# Designing a minibinder for a cupin domain protein

The target is (S)-ureidoglycine aminohydrolase cupin domain-containing protein.

Target sequence: MGKMVDIILKSFDRPDEIKEFDKGSFEIVRLANMTIGRATYEPGWKWSVDVSPLTGTDFCNVEHLGMVISGSATVAFKDGEIHTLNKGDIFYVPPRPHDSWVVGDKEYVSLHFLGADEYAD

Starting binder sequence: SEELRQELIRLLIELARKMKKKGSISSEQIISFPAFMIMEIESEINDDEDAEKYIKSLKKLIKEVQ

The two are predicted to dock like this:
């Protein structure tokens, strides 16, 4: 016996929540039991500069699972390990202290399927 | 193609099961998690070459998530 779920239609044109910071924003859409985020960062964005003032922490500790839609960004763990995320990548970032910044002159856009409800808190 | 779509779905469910085992998602999210991801992946795919790139990326990610 299957369970019927009512149709839910959402759009990032009308997000349920938007978090704004210098050089970027993070939009949240809530669907059934999922929170989906869209990160939009301009060139020059860096978490430790632009988001840190909102959280009051030196590093992000949020677990992330998502995919890069446009542009590129670096994830740098506190221990010095560095990874670059490019368009078409599906990424998992463990809940370890990390910084991040946009690479190059192109706007970075990613979708987040895990950690969106905790972002910039 | 339908074969590539089915492989993407299989991989997303496998990823969801791993995420559930490590406590990152709930039992209720095992189906919805891959359902939302496949919708977004399909919107980014223009041809079978794109689909194969996502399949490769998912296989690599599944190996690396512990």

All structures here, and all verdicts on whether a substitution helps or harms binding, are computed rather than measured.

## Helices 1 and 2 against the target's strands and N33 loop

How is binding affected by L15F+E28L?

Prediction: Negatively. In the starting binder, L15 on helix 1 rests against target L65, and E28 on helix 2 hydrogen-bonds through its backbone to target N33. The mutant cannot be placed reliably on the target. Phenylalanine may crowd the L65 contact, but neither substitution is tested alone. The starting design remains the current lead.

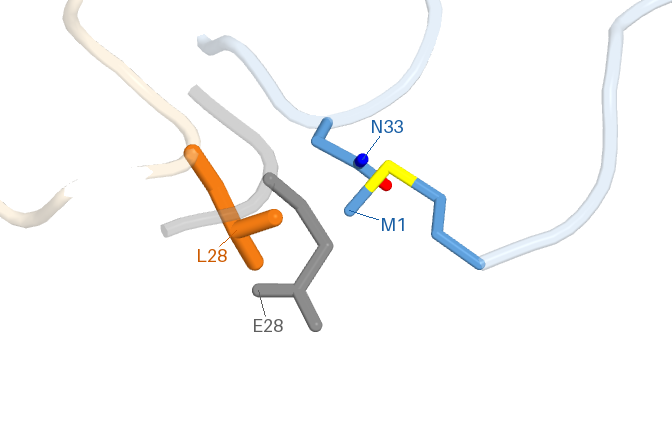
E28L near target M1 and N33, with the old side chain gray, the new one orange and target residues blue. Dashes in these pictures mark polar contacts in a single prediction; the text goes by what most predictions agree on, which may be fewer bonds.

If we make L15I+F33N, do we lose affinity?

Prediction: Yes, affinity falls. Binder L15 and F33 share target L65, and F33, on helix 2, also meets target M34 and F113. No dependable complex emerges. A small polar asparagine plausibly suits this greasy patch poorly, though isoleucine's different branching may also matter.

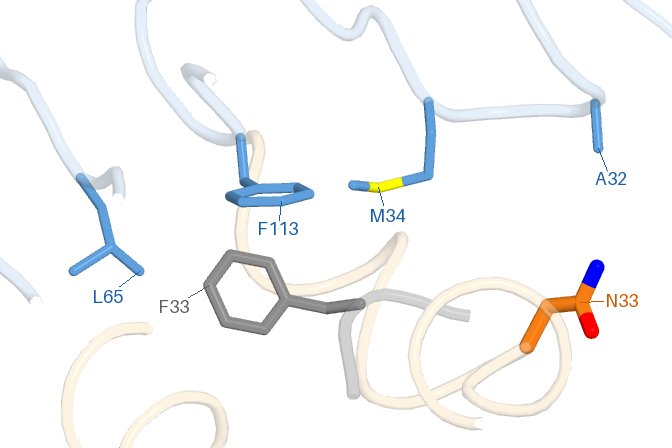
F33N, laid onto the earlier design's pose, with target A32, M34, L65 and F113.

Does Q29N+S32A make this a weaker binder?

Prediction: Yes, weaker. On helix 2, Q29 hydrogen-bonds to the backbone of target N33 and touches target M34, while binder S32 also hydrogen-bonds to N33. Asparagine shortens the reach and alanine removes a hydroxyl, so both bonds may suffer, although the mutant's placement is too uncertain to tell.

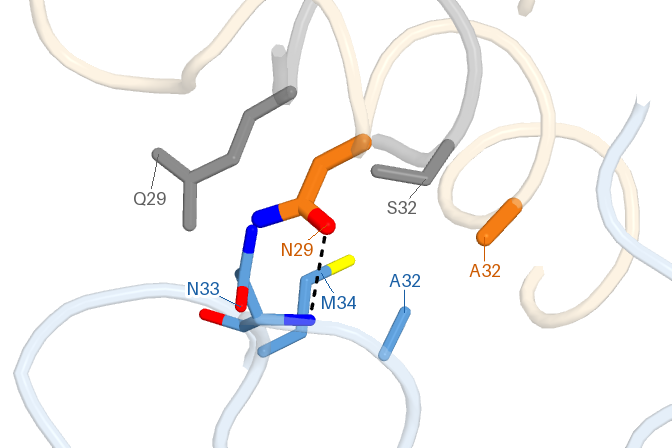
Q29N+S32A with target A32, N33 and M34.

I only have budget for mutants that improve binding. Does I41L+S57G qualify?

Prediction: It doesn't; binding drops sharply. Binder I41 on helix 2 lies against target M67, while S57 on helix 3 grazes target G88, D89 and I90. The mutant has no convincing bound arrangement. Leucine could fit less well, glycine could loosen helix 3, or both.

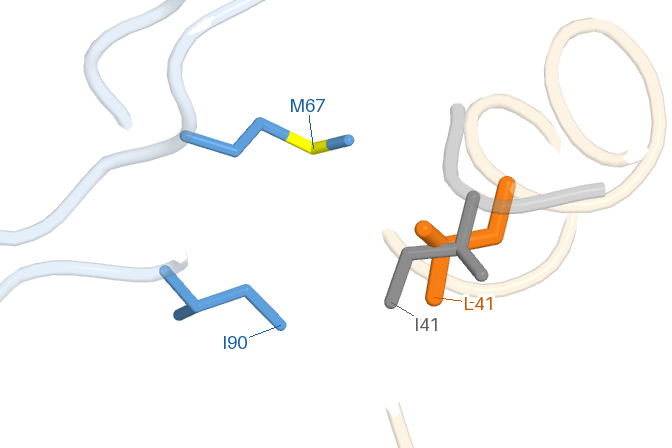
I41L, laid onto the earlier design's pose, with target M67 and I90.

Would you kindly tell me whether M19L binds more tightly or more loosely than the current lead?

Prediction: More tightly. M19 on helix 1 leans on target Y92, whereas leucine lightly brushes target L65, Y92 and L114. Elsewhere, binder S32 gains contact with target M34, and binder M37 with target M67. Leucine's own contacts are faint, so the benefit may come from helix 2 settling better. M19L is carried forward.

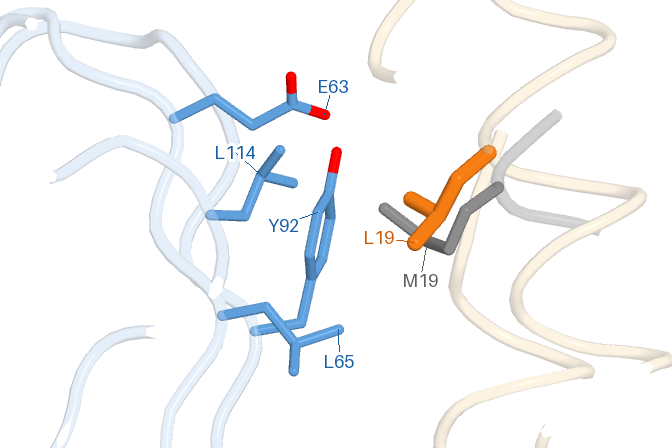
M19L with target E63, L65, Y92 and L114.

## The helix 2 face and the rim at target Y92

What does F33W do to binding?

Prediction: It weakens it greatly. Binder F33 sits among target M34, L65 and F113, and with tryptophan the complex becomes uncertain. Both side chains are aromatic, which suggests the patch lacks room for the larger double ring.

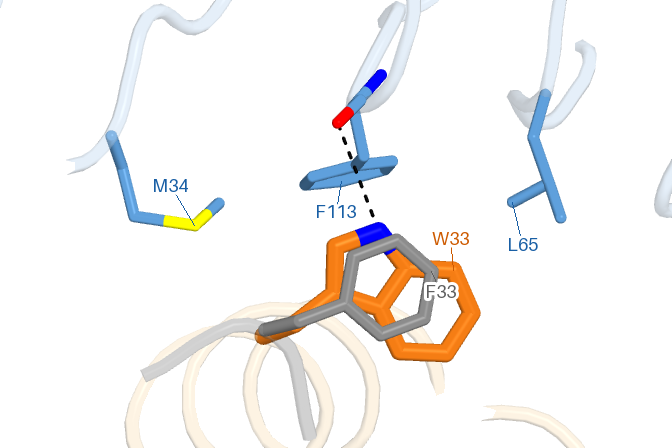
F33W with target M34, L65 and F113.

If we make M37F+E40L, do we lose affinity?

Prediction: Yes, affinity falls. On helix 2, F37 keeps methionine's target partners: L65, M67, I90 and F113. L40 keeps glutamate's contacts with target M67 and L111 and trades I69 for F113. Binder L61 gains target L65, but binder F36 loses target I36. Added bulk may shift the helix, though this pair alone cannot show which substitution is responsible.

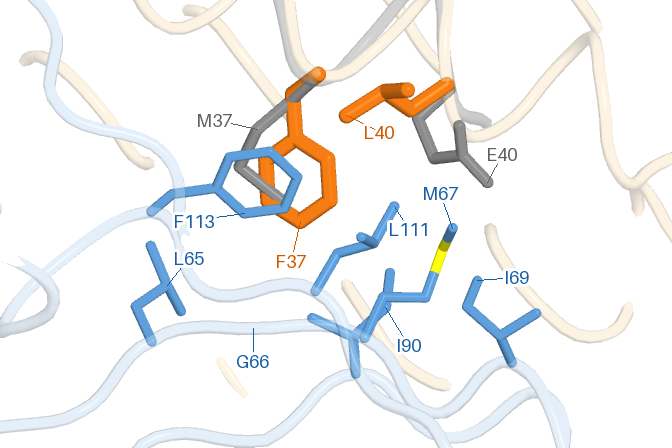
M37F+E40L with target L65, G66, M67, I69, I90, L111 and F113.

Does E44S weaken the binder's hold on the target?

Prediction: Yes, it does. E44 on helix 2 lies against target I69, while serine only skims target M67. Glutamate's longer carbon stem probably supplies packing that serine is too short to provide.

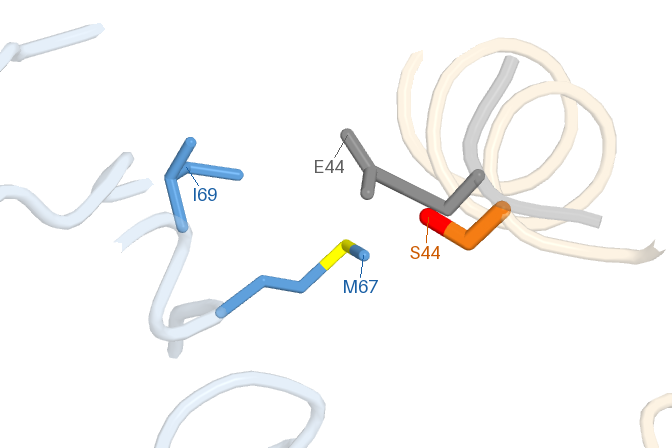
E44S with target M67 and I69.

My budget covers only improvements. Does V65Y qualify?

Prediction: It doesn't; binding falls steeply. Binder V65, in the loop after helix 3, touches target Y92. The tyrosine mutant finds no reliable position, perhaps because its ring is too large for the space valine occupies.

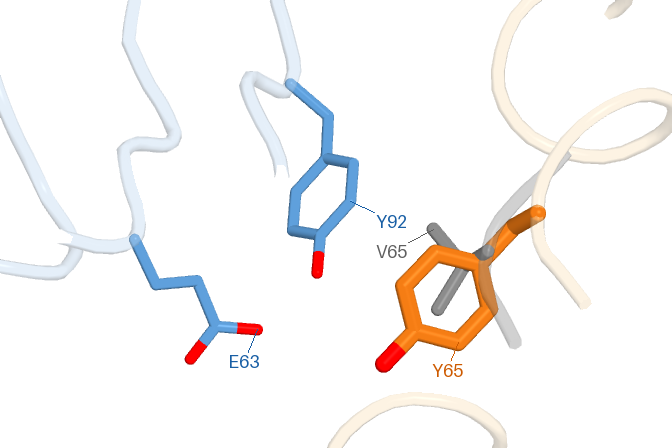
V65Y with target E63 and Y92.

Could you tell me whether F36L+M37F binds more tightly or more loosely than the current lead?

Prediction: Far more loosely. On helix 2, F36 covers target L31, M34 and I36, and M37 covers target L65, M67, I90 and F113. The new contacts cannot be trusted. M37F has now appeared in two losing pairs, but removing the F36 ring could be costly too.

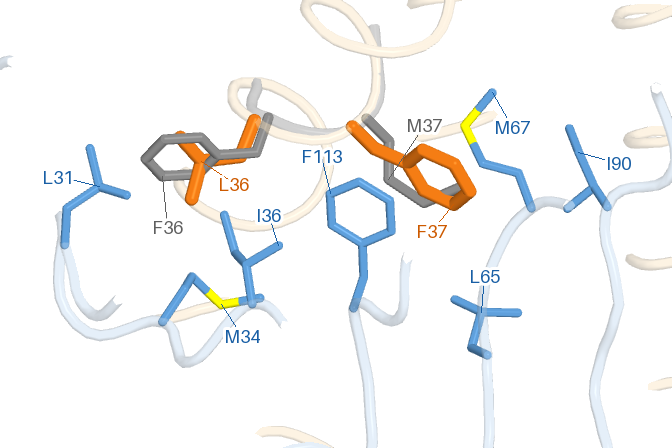
F36L+M37F with target L31, M34, I36, L65, M67, I90 and F113.

How is binding affected by L19V?

Prediction: Very negatively. Binder L19 only just reaches target L65, Y92 and L114, and valine yields no credible complex. Such light contacts hardly explain so large a loss. Valine is shorter and less favorable in helices than leucine or methionine, so it may unsettle helix 1.

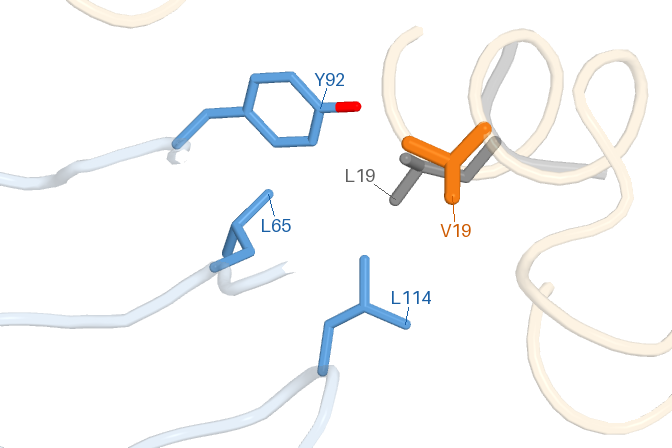
L19V, laid onto the earlier design's pose, with target L65, Y92 and L114.

## Helices 2 and 3 across the target's sheet

Do we give up affinity with F33L+L61Y?

Prediction: Yes, a great deal. Binder F33 contacts target M34, L65 and F113, while L61 on helix 3 lies along target I90, F91 and Y92. How the mutant sits is unclear. Leucine may underfill the first site, and tyrosine may overfill the second.

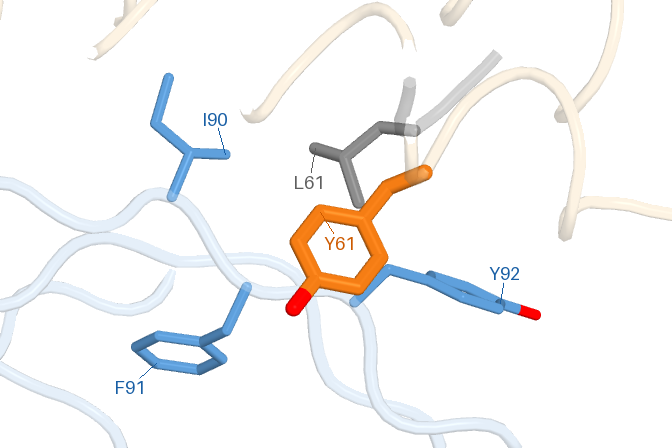
L61Y with target I90, F91 and Y92.

Does F33S+Y54I make this a weaker binder?

Prediction: Yes, much weaker. The binder loses two rings: F33 against target M34, L65 and F113, and Y54 on helix 3 against target M67 and I90. No trustworthy placement remains. Lost hydrophobic coverage is a likely cause, though each site's share is unknown.

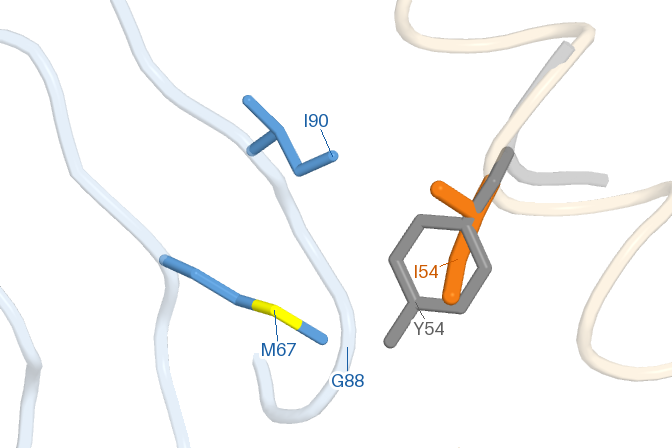
Y54I with target M67, G88 and I90.

If I can only pay for stronger binders, does I41E qualify?

Prediction: It doesn't; binding goes far down. Binder I41 meets target M67, and the glutamate mutant has no well-defined bound position. Pressing a charge against this nonpolar surface probably strips it of water with little in return.

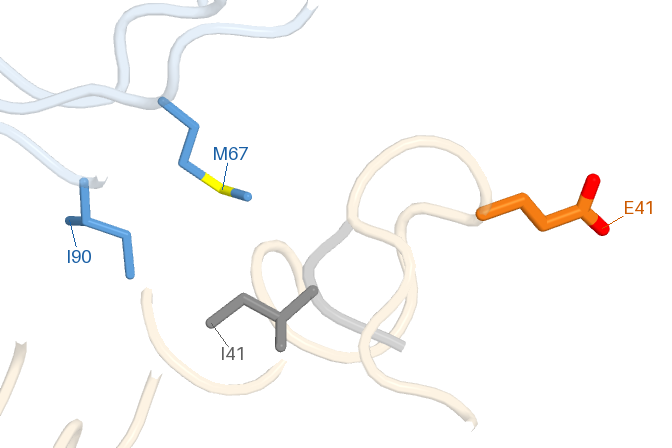
I41E, laid onto the earlier design's pose, with target M67 and I90.

Would you please tell me whether M39W+Y54R binds more tightly or more loosely than the current lead?

Prediction: Much more loosely, unfortunately. M39 on helix 2 grazes target I8, and binder Y54 rests on target M67 and I90. The mutant's contacts are unresolved. Arginine's charge may suit that nonpolar pair poorly, and tryptophan may be too bulky beside the target's helix.

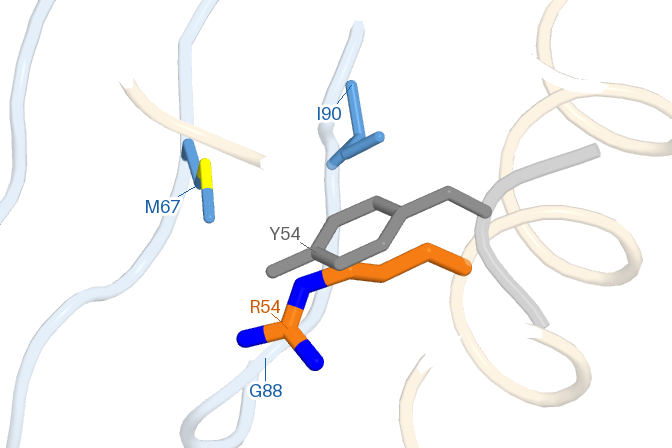
Y54R with target M67, G88 and I90.

How is binding affected by E40L alone?

Prediction: Positively. Glutamate touches target M67, I69 and L111, while leucine touches M67, L111 and F113, plausibly a better match because it brings no charge to this hydrophobic patch. Binder I41 moves from target M67 to I90, binder E44 gains target M67, and binder Y54 gains a hydrogen bond to the backbone of target G88. Binder K22 loses its hydrogen bond to target Y92, and binder M37 loses target M67. The result points to M37F as the liability in M37F+E40L. E40L joins M19L in the current lead.

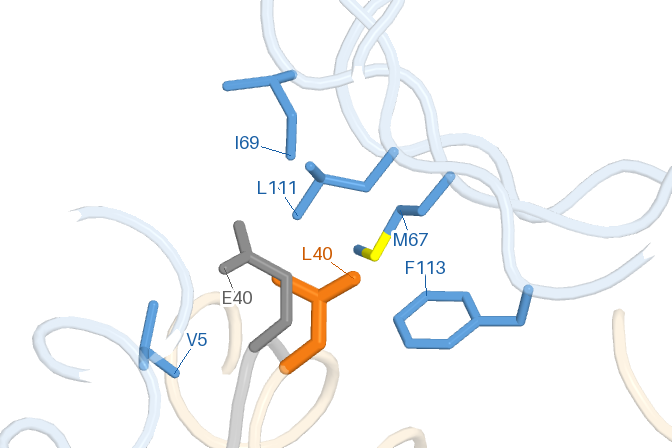
E40L with target V5, M67, I69, L111 and F113.

If we make S32T+L61V, do we lose affinity?

Prediction: No, we gain a great deal. Binder T32 keeps serine's hydrogen bond to target N33 and its contact with M34, and with an extra methyl group it now also packs against N33. Binder V61, though smaller than leucine, retains target I90, F91 and Y92.

Elsewhere, binder M37 gains target I90, and binder L40 gains target I8 and L9. Binder F36, S43 and E44 lose target F113, V5 and M67, respectively. The helices may seat better overall, but neither substitution can be credited alone. Both are kept.

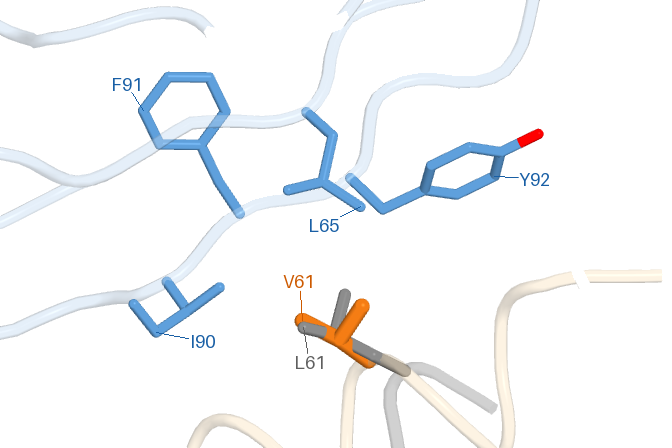
L61V with target L65, I90, F91 and Y92.

## The whole interface

The best design is M19L+S32T+E40L+L61V. It is predicted to bind far better than the start, with a confidently modelled interface.

Final sequence: SEELRQELIRLLIELARKLKKKGSISSEQIITFPAFMIMLIESEINDDEDAEKYIKSLKKVIKEVQ

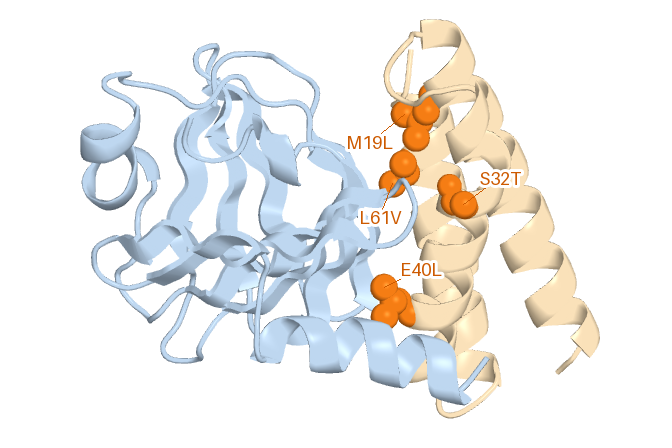
The final complex, with the target pale blue, the binder pale orange and side chains that differ from the start as orange spheres.

The predictions favor a hydrophobic face on binder helix 2: F33 against target M34, L65 and F113, supported by aromatic F36, flexible M37 and aliphatic L40 and I41. Beside it, they favor leucines at binder positions 15 and 19, and binder Y54, L58, V61 and V65 along the target stretch from G88 to Y92. Several of these preferences rest only on paired substitutions, and L58 is untested.

At the edges, the favored design has a small hydroxyl-bearing T32 and a longer amide, Q29, hydrogen-bonding to target N33, and a long E44 reaching target I69. Binder K22 and S24, both untested, make a salt bridge and a hydrogen bond, respectively, with target E63.

The predictions disfavor larger aromatic side chains at binder positions 33 and 65, and probably 37, negative charge at 40 or 41, and shortening to valine at 19 or serine at 44. Overall, they favor nonpolar side chains sized to each site over simply adding bulk.